The target is an acyl carrier protein from Ruminococcus: MFEIMKKVLEEEYGITDIAPDMNIRRDLGLSSFDLMNLICIVEERFGIELDEEQYRHLTTVGEMCDMVGALAEKQGI

The starting binder is an antibody Fv: VH: EVQLVQSGAEVKKPGSSVKVSCKASGYTISTHILHWVRQAPGQSLEWIGYILNSKRKIDYNQKFKNRATLTVDNPTNTAYMELSSLRSEDTAFYYCVNMKLSASYWGQGTLVTVSS VL: DIQLTQSPSTLSASVGDRVTITCRASESDEDDEDNFLTWFQQKPGKAPKLLMYANSNLASGVPSRFSGSGSGTEFTLTISSLQPDDFATYYCQQVSGIKISFGQGTKVEVK

This is the structural model for those sequences.
């Protein structure tokens, strides 16, 4: 999941050198609008559905990868 | 390539409404944040609001909240900004904008002139 | 709400000059995680063009004579050696929560 997420972040935002403990906003420089866009991209790419309660509290790239991975597995990716 | 093409210039009377269109190509407009920004001639940029249609999220600069309406028509991949109760200070270029961290895509702008 | 104040409002300069533009935010947004500053360049009759993002990163195709720095509430855009193509108006921009703020602009004009 993390390696796939690295590709998404590079392709869509041009961000490289990503580590799982990086803060999504502070370390990647993503605004709240950038995060909302990213959620839509992730939903489309992995065939999952996220709601605000699931992503509102994400802080790190690793947390996002874990949540996406768990949901993709549960929803039959 | 991402392109935003807006409707043509409009001349309006005070008290009327205007609806500016913004047709996207190269991406699906409903699944991305779209901003609307205006600029009076010789003045600074002013943010109007945003729409993320797929999530039904819309919000406005408080200055415009009672007069601006943002919508998206999915079949035509076109966004709209409607501004009501027009007055002379609403004379401006109106832009639709897709902003991402490392890239921004602006429509060509629509001049709306409000005069009697 | 964050207010962005640019200085100077107008700057007269010659080709080859070092130009510095300051953008000051009324409050820091680091705790809201929407702290990064964006710079746009706008020429007359054209839409703004992305110049810099996340304080210091050049947008694609922007010459290396442009640089950005700053954090917290004070940010700068520097042009190390002004070129004819650089006479334009520059805007800073920041996201705070679900709101966008623009600076009032800095016009860089020929001396």
């Amino acid at each position: 999941m993390f390696e796939i997420m690295k590709k998404v972040l590079e392709e869509e935002y041009g961000i490289t050198d990503i580590a799982p403990d990086m803060n999504i906003r502070r370390d990647l420089g993503l605004s709240s609008f950038d995060l909302m866009n990213l959620i839509c991209i992730v939903e489309e790419r992995f065939g999952i559905e996220l709601d605000e309660e699931q992503y509102r509290h994400l802080t790190t790239v690793g947390e996002m990868c874990d949540m996406v991975g768990a949901l993709a597995e549960k929803q039959g990716i | 390539e991402v392109q935003l093409v807006q409707s043509g210039a409009e001349v309006k009377k005070p008290g009327s409404s205007v609806k500016v269109s913004c047709k996207a190509s190269g991406y699906t407009i409903s699944t991305h944040i779209l901003h609307w920004v205006r600029q009076a001639p010789g003045q600074s940029l002013e943010w109007i609001g945003y729409i993320l249609n797929s999530k039904r999220k819309i919000d406005y600069n408080q200055k415009f909240k009672n007069r601006a309406t943002l919508t998206v028509d999915n079949p035509t991949n076109t966004a709209y900004m409607e501004l009501s109760s027009l007055r002379s200070e609403d004379t401006a270029f109106y832009y639709c904008v897709n902003m991402k961290l490392s890239a921004s895509y602006w429509g060509q702008g629509t001049l709306v002139t409000v005069s009697s | 709400d964050i207010q962005l104040t640019q200085s100077p409002s107008t700057l007269s300069a010659s080709v080859g000059d070092r130009v510095t533009i300051t953008c000051r935010a009324s409050e820091s947004d680091e705790d809201d995680e929407d702290n990064f500053l964006t710079w746009f360049q706008q020429k007359p009759g054209k839409a703004p063009k992305l110049l810099m993002y996340a304080n210091s990163n050049l947008a694609s195709g922007v010459p290396s004579r442009f640089s950005g720095s700053g954090s917290g509430t004070e940010f700068t855009l520097t042009i190390s050696s002004l070129q004819p193509d650089d006479f334009a108006t520059y805007y800073c921009q920041q996201v705070s929560g679900i709101k966008i703020s623009f600076g009032q602009g800095t016009k860089v004009e020929v001396k």

The target's site has a nonpolar helical stretch, Phe33, Met36 and Cys40, and a second patch formed by Tyr13, Ile15 and Leu30. Its charged residues include Arg25, Arg26 and several glutamates.

Every structure here is predicted, and every verdict on binding is computed from those structures rather than measured. Numbering is sequential along each chain, not by an antibody scheme. Each variant is built from and compared with the template, the best design so far.

Q: Suppose we put asparagine in place of heavy-chain His32 and light-chain Val95, methionine in place of heavy-chain Ile33, and tyrosine in place of light-chain Gly97. Is that an upgrade?

A: No, a large predicted downgrade. The tyrosine reaches target Glu52 but forfeits glycine's backbone hydrogen bond to target Ser32. Packing against target Ser31 and Asn37 also goes, suggesting a poorer central fit, though no single substitution can be blamed.

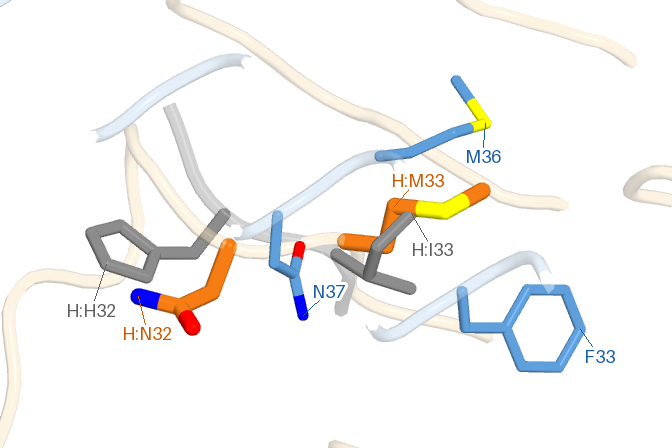
Heavy-chain Met33 and Asn32 appear with target Phe33, Met36 and Asn37, with old side chains gray, new ones orange and the target blue. These views use one predicted model apiece and draw its polar contacts as dashes; the description keeps to bonds found in a majority of the models.

Q: How does target engagement respond to phenylalanine, tyrosine and aspartate in place of heavy-chain Leu52, Lys57 and Leu101, respectively?

A: It is predicted to be far weaker. The variant cannot be placed reliably, so its contacts are unknown. Plausibly, it misses the lysine's salt bridge to target Glu52, and aspartate suits neither the nonpolar patch that held heavy-chain Leu101 nor nearby target Asp34.

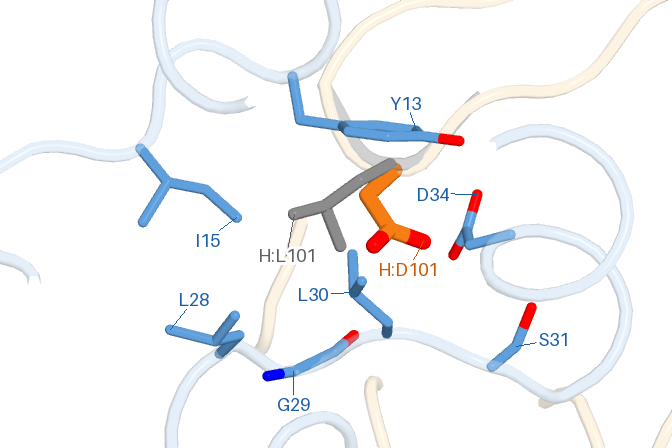
Heavy-chain Asp101 is overlaid on the template's pose near target Tyr13, Leu30 and Asp34.

Q: What happens to binding with proline, methionine and lysine in place of heavy-chain Ile33, Lys57 and Leu101, and tryptophan in place of light-chain Glu33?

A: Modelled binding weakens. The new lysine pairs with target Asp34, but the bridge to target Glu52 disappears. Proline, which lacks an amide hydrogen, loses isoleucine's packing and its backbone bond to target Asn37, perhaps loosening the hold on that helix.

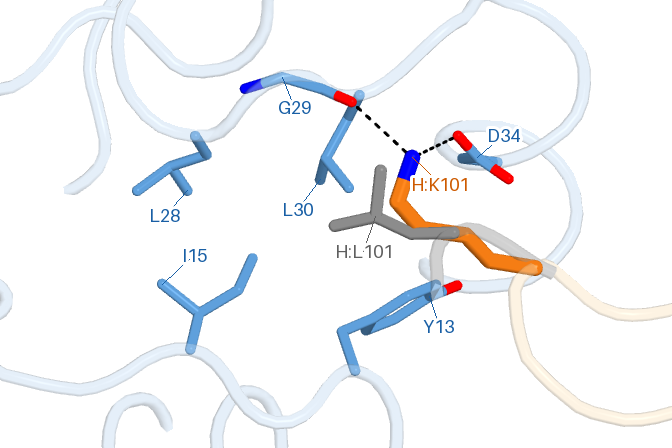
Heavy-chain Lys101 is shown with target Tyr13, Gly29 and Asp34.

Q: Suppose we put glutamate in place of light-chain Ile98. Is that an upgrade?

A: Yes, a predicted upgrade, and this becomes the template. Isoleucine only grazes target Ser32 and Phe33, whereas glutamate lies against target Phe33 and Met36. Packing by its longer side chain apparently outweighs repulsion from nearby target Glu52.

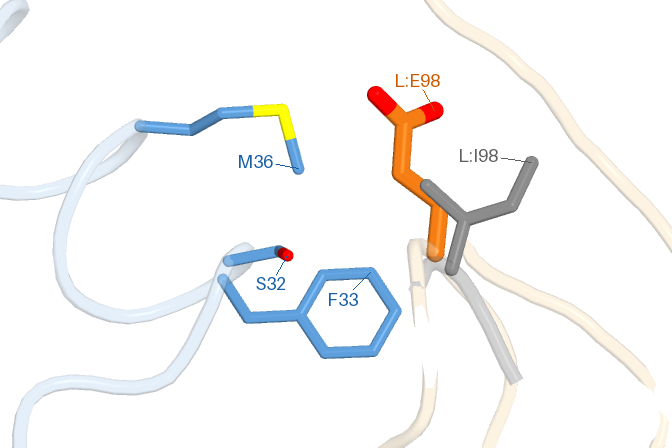
Light-chain Glu98 is shown with target Ser32, Phe33 and Met36.

Q: What do you predict for engagement with valine, aspartate and phenylalanine in place of heavy-chain Thr31, His35 and Ser102, and leucine in place of light-chain Ile100?

A: Little change is expected, so the template stays. Phenylalanine covers target Glu12, Tyr13 and Gly14, but hydrogen bonds to target Tyr13 and Asp34 vanish and packing around target Phe33 thins. These effects may cancel.

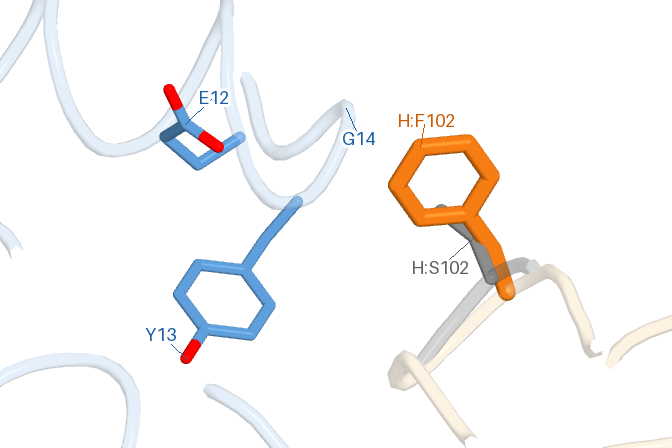
Heavy-chain Phe102 is shown with target Glu12, Tyr13 and Gly14.

Q: What do tyrosine in place of both heavy-chain Ser54 and light-chain Gly97, and valine in place of heavy-chain Leu101, do to binding?

A: Nothing notable; predicted binding holds steady. Valine no longer reaches target Ile15, and the bond to target Ser32 is lost. Heavy-chain Tyr54 may compensate by resting against target Cys40 and Glu44.

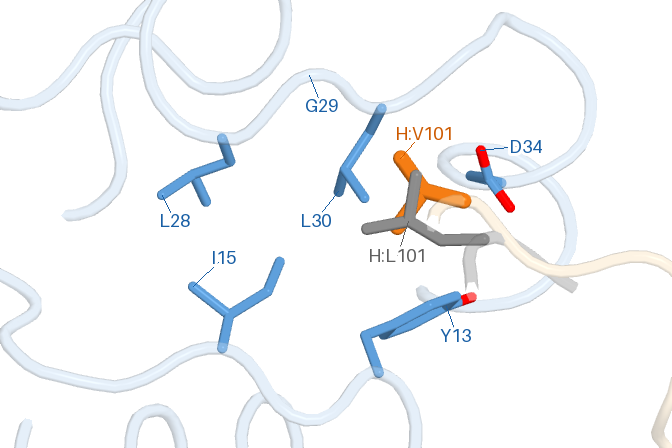
Heavy-chain Val101 is shown with target Tyr13, Ile15 and Leu30.

Q: Would glutamine in place of heavy-chain His32 be an upgrade?

A: No, the prediction is more of a wash. Histidine skims target Asn37 and Ile41, and glutamine skims only the former, so little seems to be at stake.

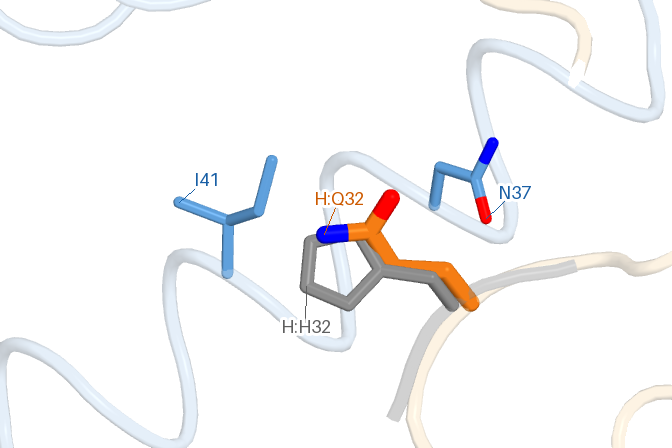
Heavy-chain Gln32 is shown with target Asn37 and Ile41.

Q: How does engagement respond to lysine and asparagine in place of heavy-chain Thr31 and Leu52, with leucine and glutamine in place of light-chain Glu33 and Asp34?

A: Weaker engagement is predicted. Neutralizing the two acids removes salt bridges to target Arg26 and Arg25, a likely cost. Asparagine also trades leucine's contact with target Cys40 for one with target Met36.

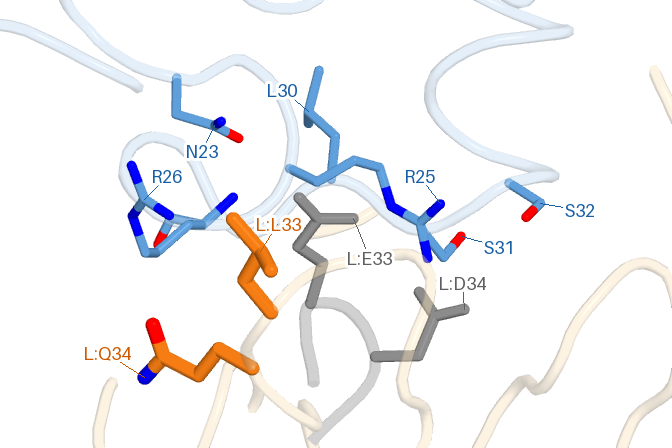
Light-chain Leu33 and Gln34 are shown with target Arg25 and Arg26.

Q: What do arginine, leucine and asparagine in place of heavy-chain Thr31, Ser54 and Ser102 do to binding?

A: They strengthen predicted binding, and all three enter the template. Arginine packs against target Glu44 and leucine against target Cys40, where the smaller residues hardly reached. Asparagine keeps serine's hydrogen bond to the backbone of target Tyr13 and adds packing there. Their separate contributions are unknown.

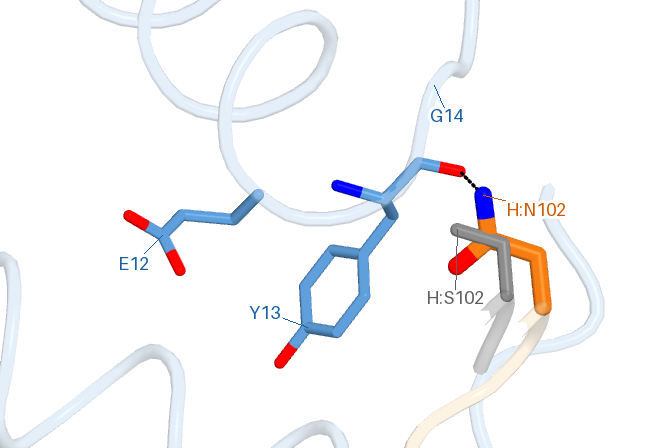
Heavy-chain Asn102 is shown with target Glu12, Tyr13 and Gly14.

Q: Suppose we put tyrosine in place of heavy-chain Lys100, with glutamine and lysine in place of light-chain Glu33 and Gly97. Is that an upgrade?

A: No, a computed downgrade. Tyrosine meets target Tyr13 and Asn37 but gives up a hydrogen bond to the backbone of target Glu12. The light chain loses its bond to target Ser32 and most contact with target Arg25. Together these losses probably outweigh the new packing.

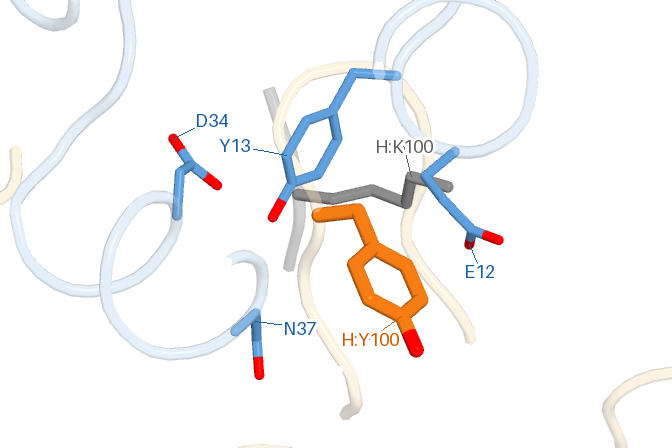
Heavy-chain Tyr100 is shown with target Glu12, Tyr13 and Asn37.

Q: What do you predict for engagement with lysine, glutamate and serine in place of heavy-chain Arg31, His32 and Asn102, and aspartate in place of light-chain Glu33?

A: It is expected to weaken. Salt bridges form with target Glu44 and Arg26, yet heavy-chain positions 100 and 102 largely release target Glu12 and Tyr13. The new charge pairs seemingly cannot replace that close fit.

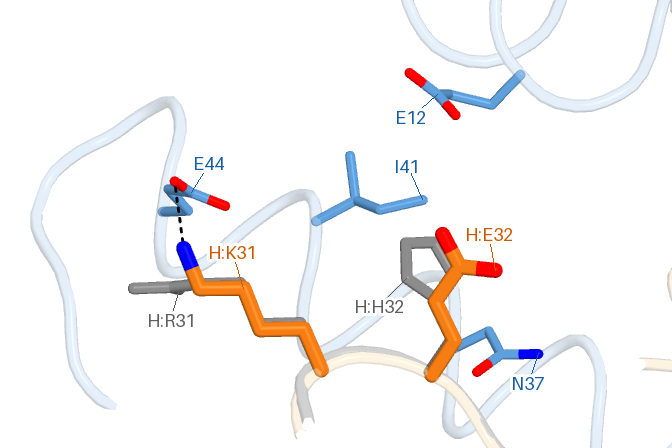
Heavy-chain Lys31 and Glu32 are shown with target Asn37, Ile41 and Glu44.

Q: What happens to binding with methionine and histidine in place of heavy-chain Leu52 and Asn102, and isoleucine in place of light-chain Glu98?

A: Predicted binding weakens. Methionine and histidine preserve their predecessors' contacts, but isoleucine loses target Met36, and heavy-chain Lys100 slips off target Tyr13. Undoing the earlier light-chain gain plausibly contributes.

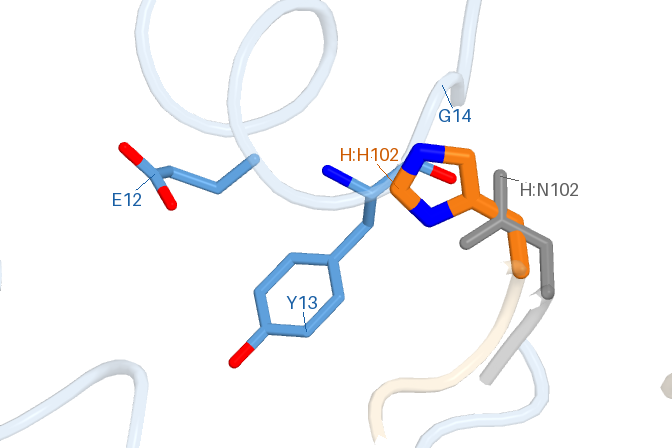
Heavy-chain His102 is shown with target Glu12, Tyr13 and Gly14.

Q: Would phenylalanine in place of heavy-chain Leu101 be an upgrade?

A: No, it is modelled as a wash. Phenylalanine retains leucine's contacts and adds packing against target Gly29 and Asp34. Heavy-chain Lys100 loses its contact with target Tyr13, possibly offsetting the gain.

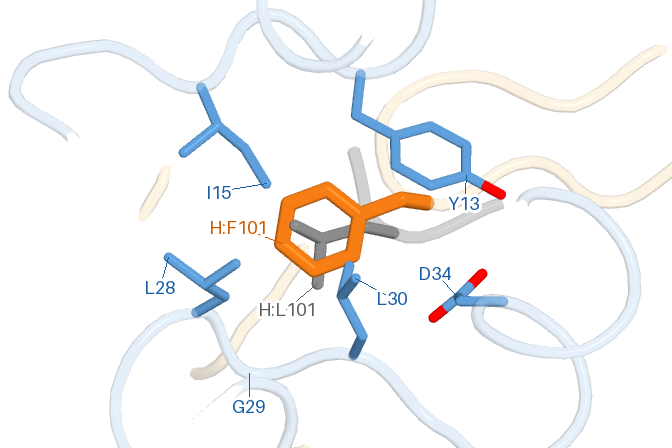
Heavy-chain Phe101 is shown with target Tyr13, Gly29 and Asp34.

Q: How does engagement respond to glutamine, tryptophan and phenylalanine in place of heavy-chain Arg31, Tyr50 and Leu101, with tyrosine in place of light-chain Phe36?

A: No real change is predicted. Tryptophan covers target Phe33 and Met36 as its predecessor did. The new phenylalanine again spreads wider than leucine, perhaps balancing reduced packing at target Glu44 and Arg26.

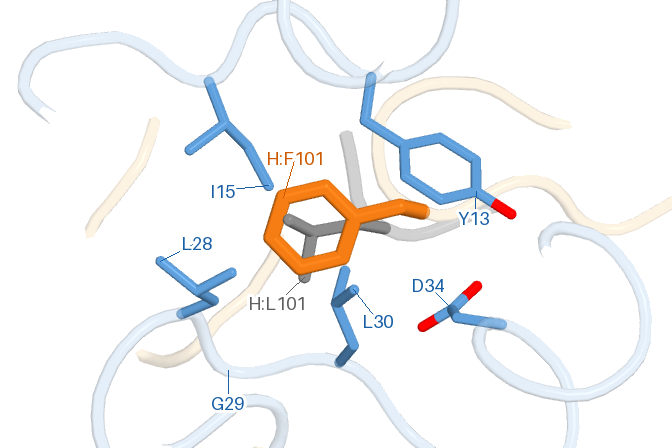
Heavy-chain Phe101 is shown with target Ile15, Leu30 and Asp34.

Q: What do arginine, valine and phenylalanine in place of heavy-chain His32, Ile33 and Leu101, with histidine in place of light-chain Phe36, do to binding?

A: They strengthen modelled binding, and all four enter the template. Arginine lies along target Asn37 and Ile41, previously just brushed. Valine preserves isoleucine's contacts, while the new histidine keeps target Gly29 but loses target Arg26. Phenylalanine alone was neutral, so arginine is a plausible contributor.

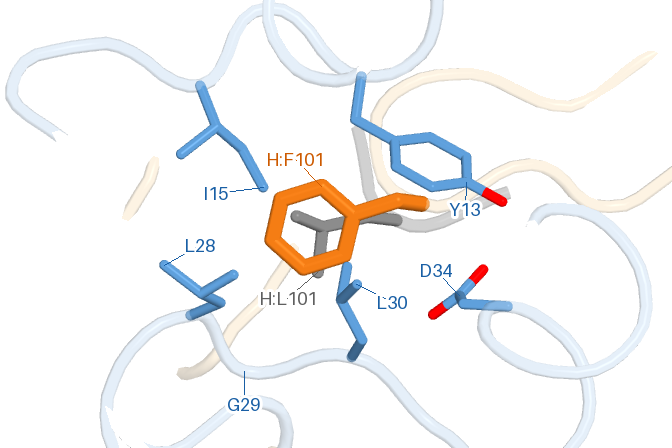
Heavy-chain Phe101 is shown with target Tyr13, Ile15 and Leu30.

Q: Suppose we put leucine in place of heavy-chain Arg32. Is that an upgrade?

A: No, a predicted downgrade. Leucine scarcely reaches target Asn37 and loses target Ile41, although heavy-chain Lys100 gains a salt bridge to target Glu12. Since histidine, asparagine, glutamine and glutamate also made little contact here, arginine's length probably matters.

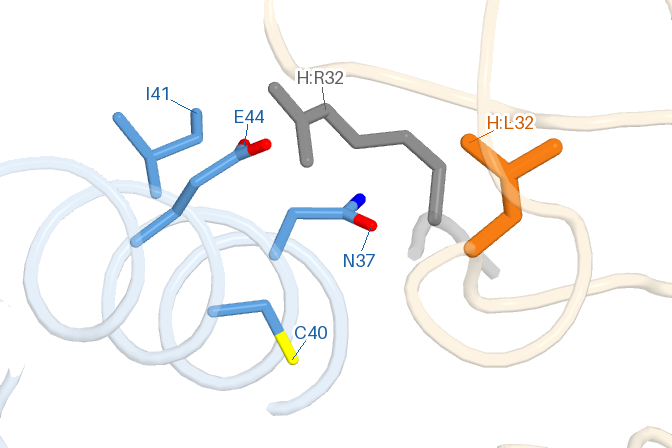
Heavy-chain Leu32 is shown with target Asn37 and Ile41.

The best design is the template carrying heavy-chain Arg32, predicted to bind far better than the start: VH: EVQLVQSGAEVKKPGSSVKVSCKASGYTISRRVLHWVRQAPGQSLEWIGYILNLKRKIDYNQKFKNRATLTVDNPTNTAYMELSSLRSEDTAFYYCVNMKFNASYWGQGTLVTVSS VL: DIQLTQSPSTLSASVGDRVTITCRASESDEDDEDNHLTWFQQKPGKAPKLLMYANSNLASGVPSRFSGSGSGTEFTLTISSLQPDDFATYYCQQVSGEKISFGQGTKVEVK

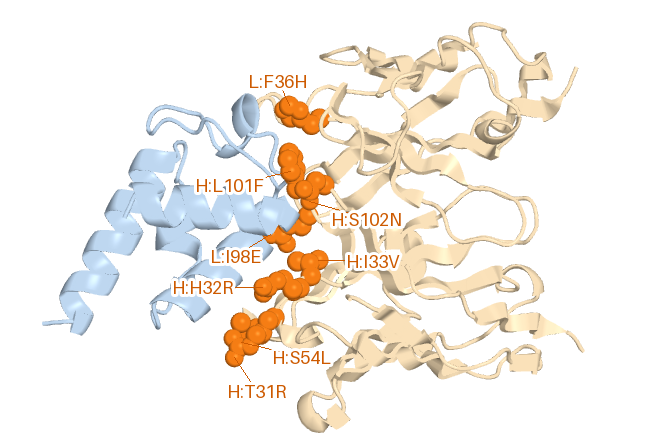
The whole complex shows the target in pale blue, the binder in pale orange and side chains changed from the start as orange spheres.

This design carries forward heavy-chain Arg31, Arg32, Val33, Leu54, Phe101 and Asn102, and light-chain His36 and Glu98.

At the center, the predictions favor largely nonpolar cover for target Phe33, Met36 and Cys40, supplied by heavy-chain Val33, Tyr50, Leu52 and Leu54 and light-chain Val95 and Ile100. They also favor side chains long enough to pack at heavy-chain 32 and light-chain 98, where single substitutions support arginine and glutamate, respectively. Around target Tyr13, they favor leucine or phenylalanine at heavy-chain 101, flanked by heavy-chain Lys100 and Asn102 bonding to the target's backbone. Complementary charges complete the interface: heavy-chain Lys55 and Lys57 face target Glu43 and Glu52, and light-chain Glu33 and Asp34 face the target's arginines.

The predictions lean against charge at heavy-chain 101, proline at heavy-chain 33, neutralizing those two light-chain acids, and uncompensated bulk at light-chain 97, though each of these warnings comes from variants with several substitutions.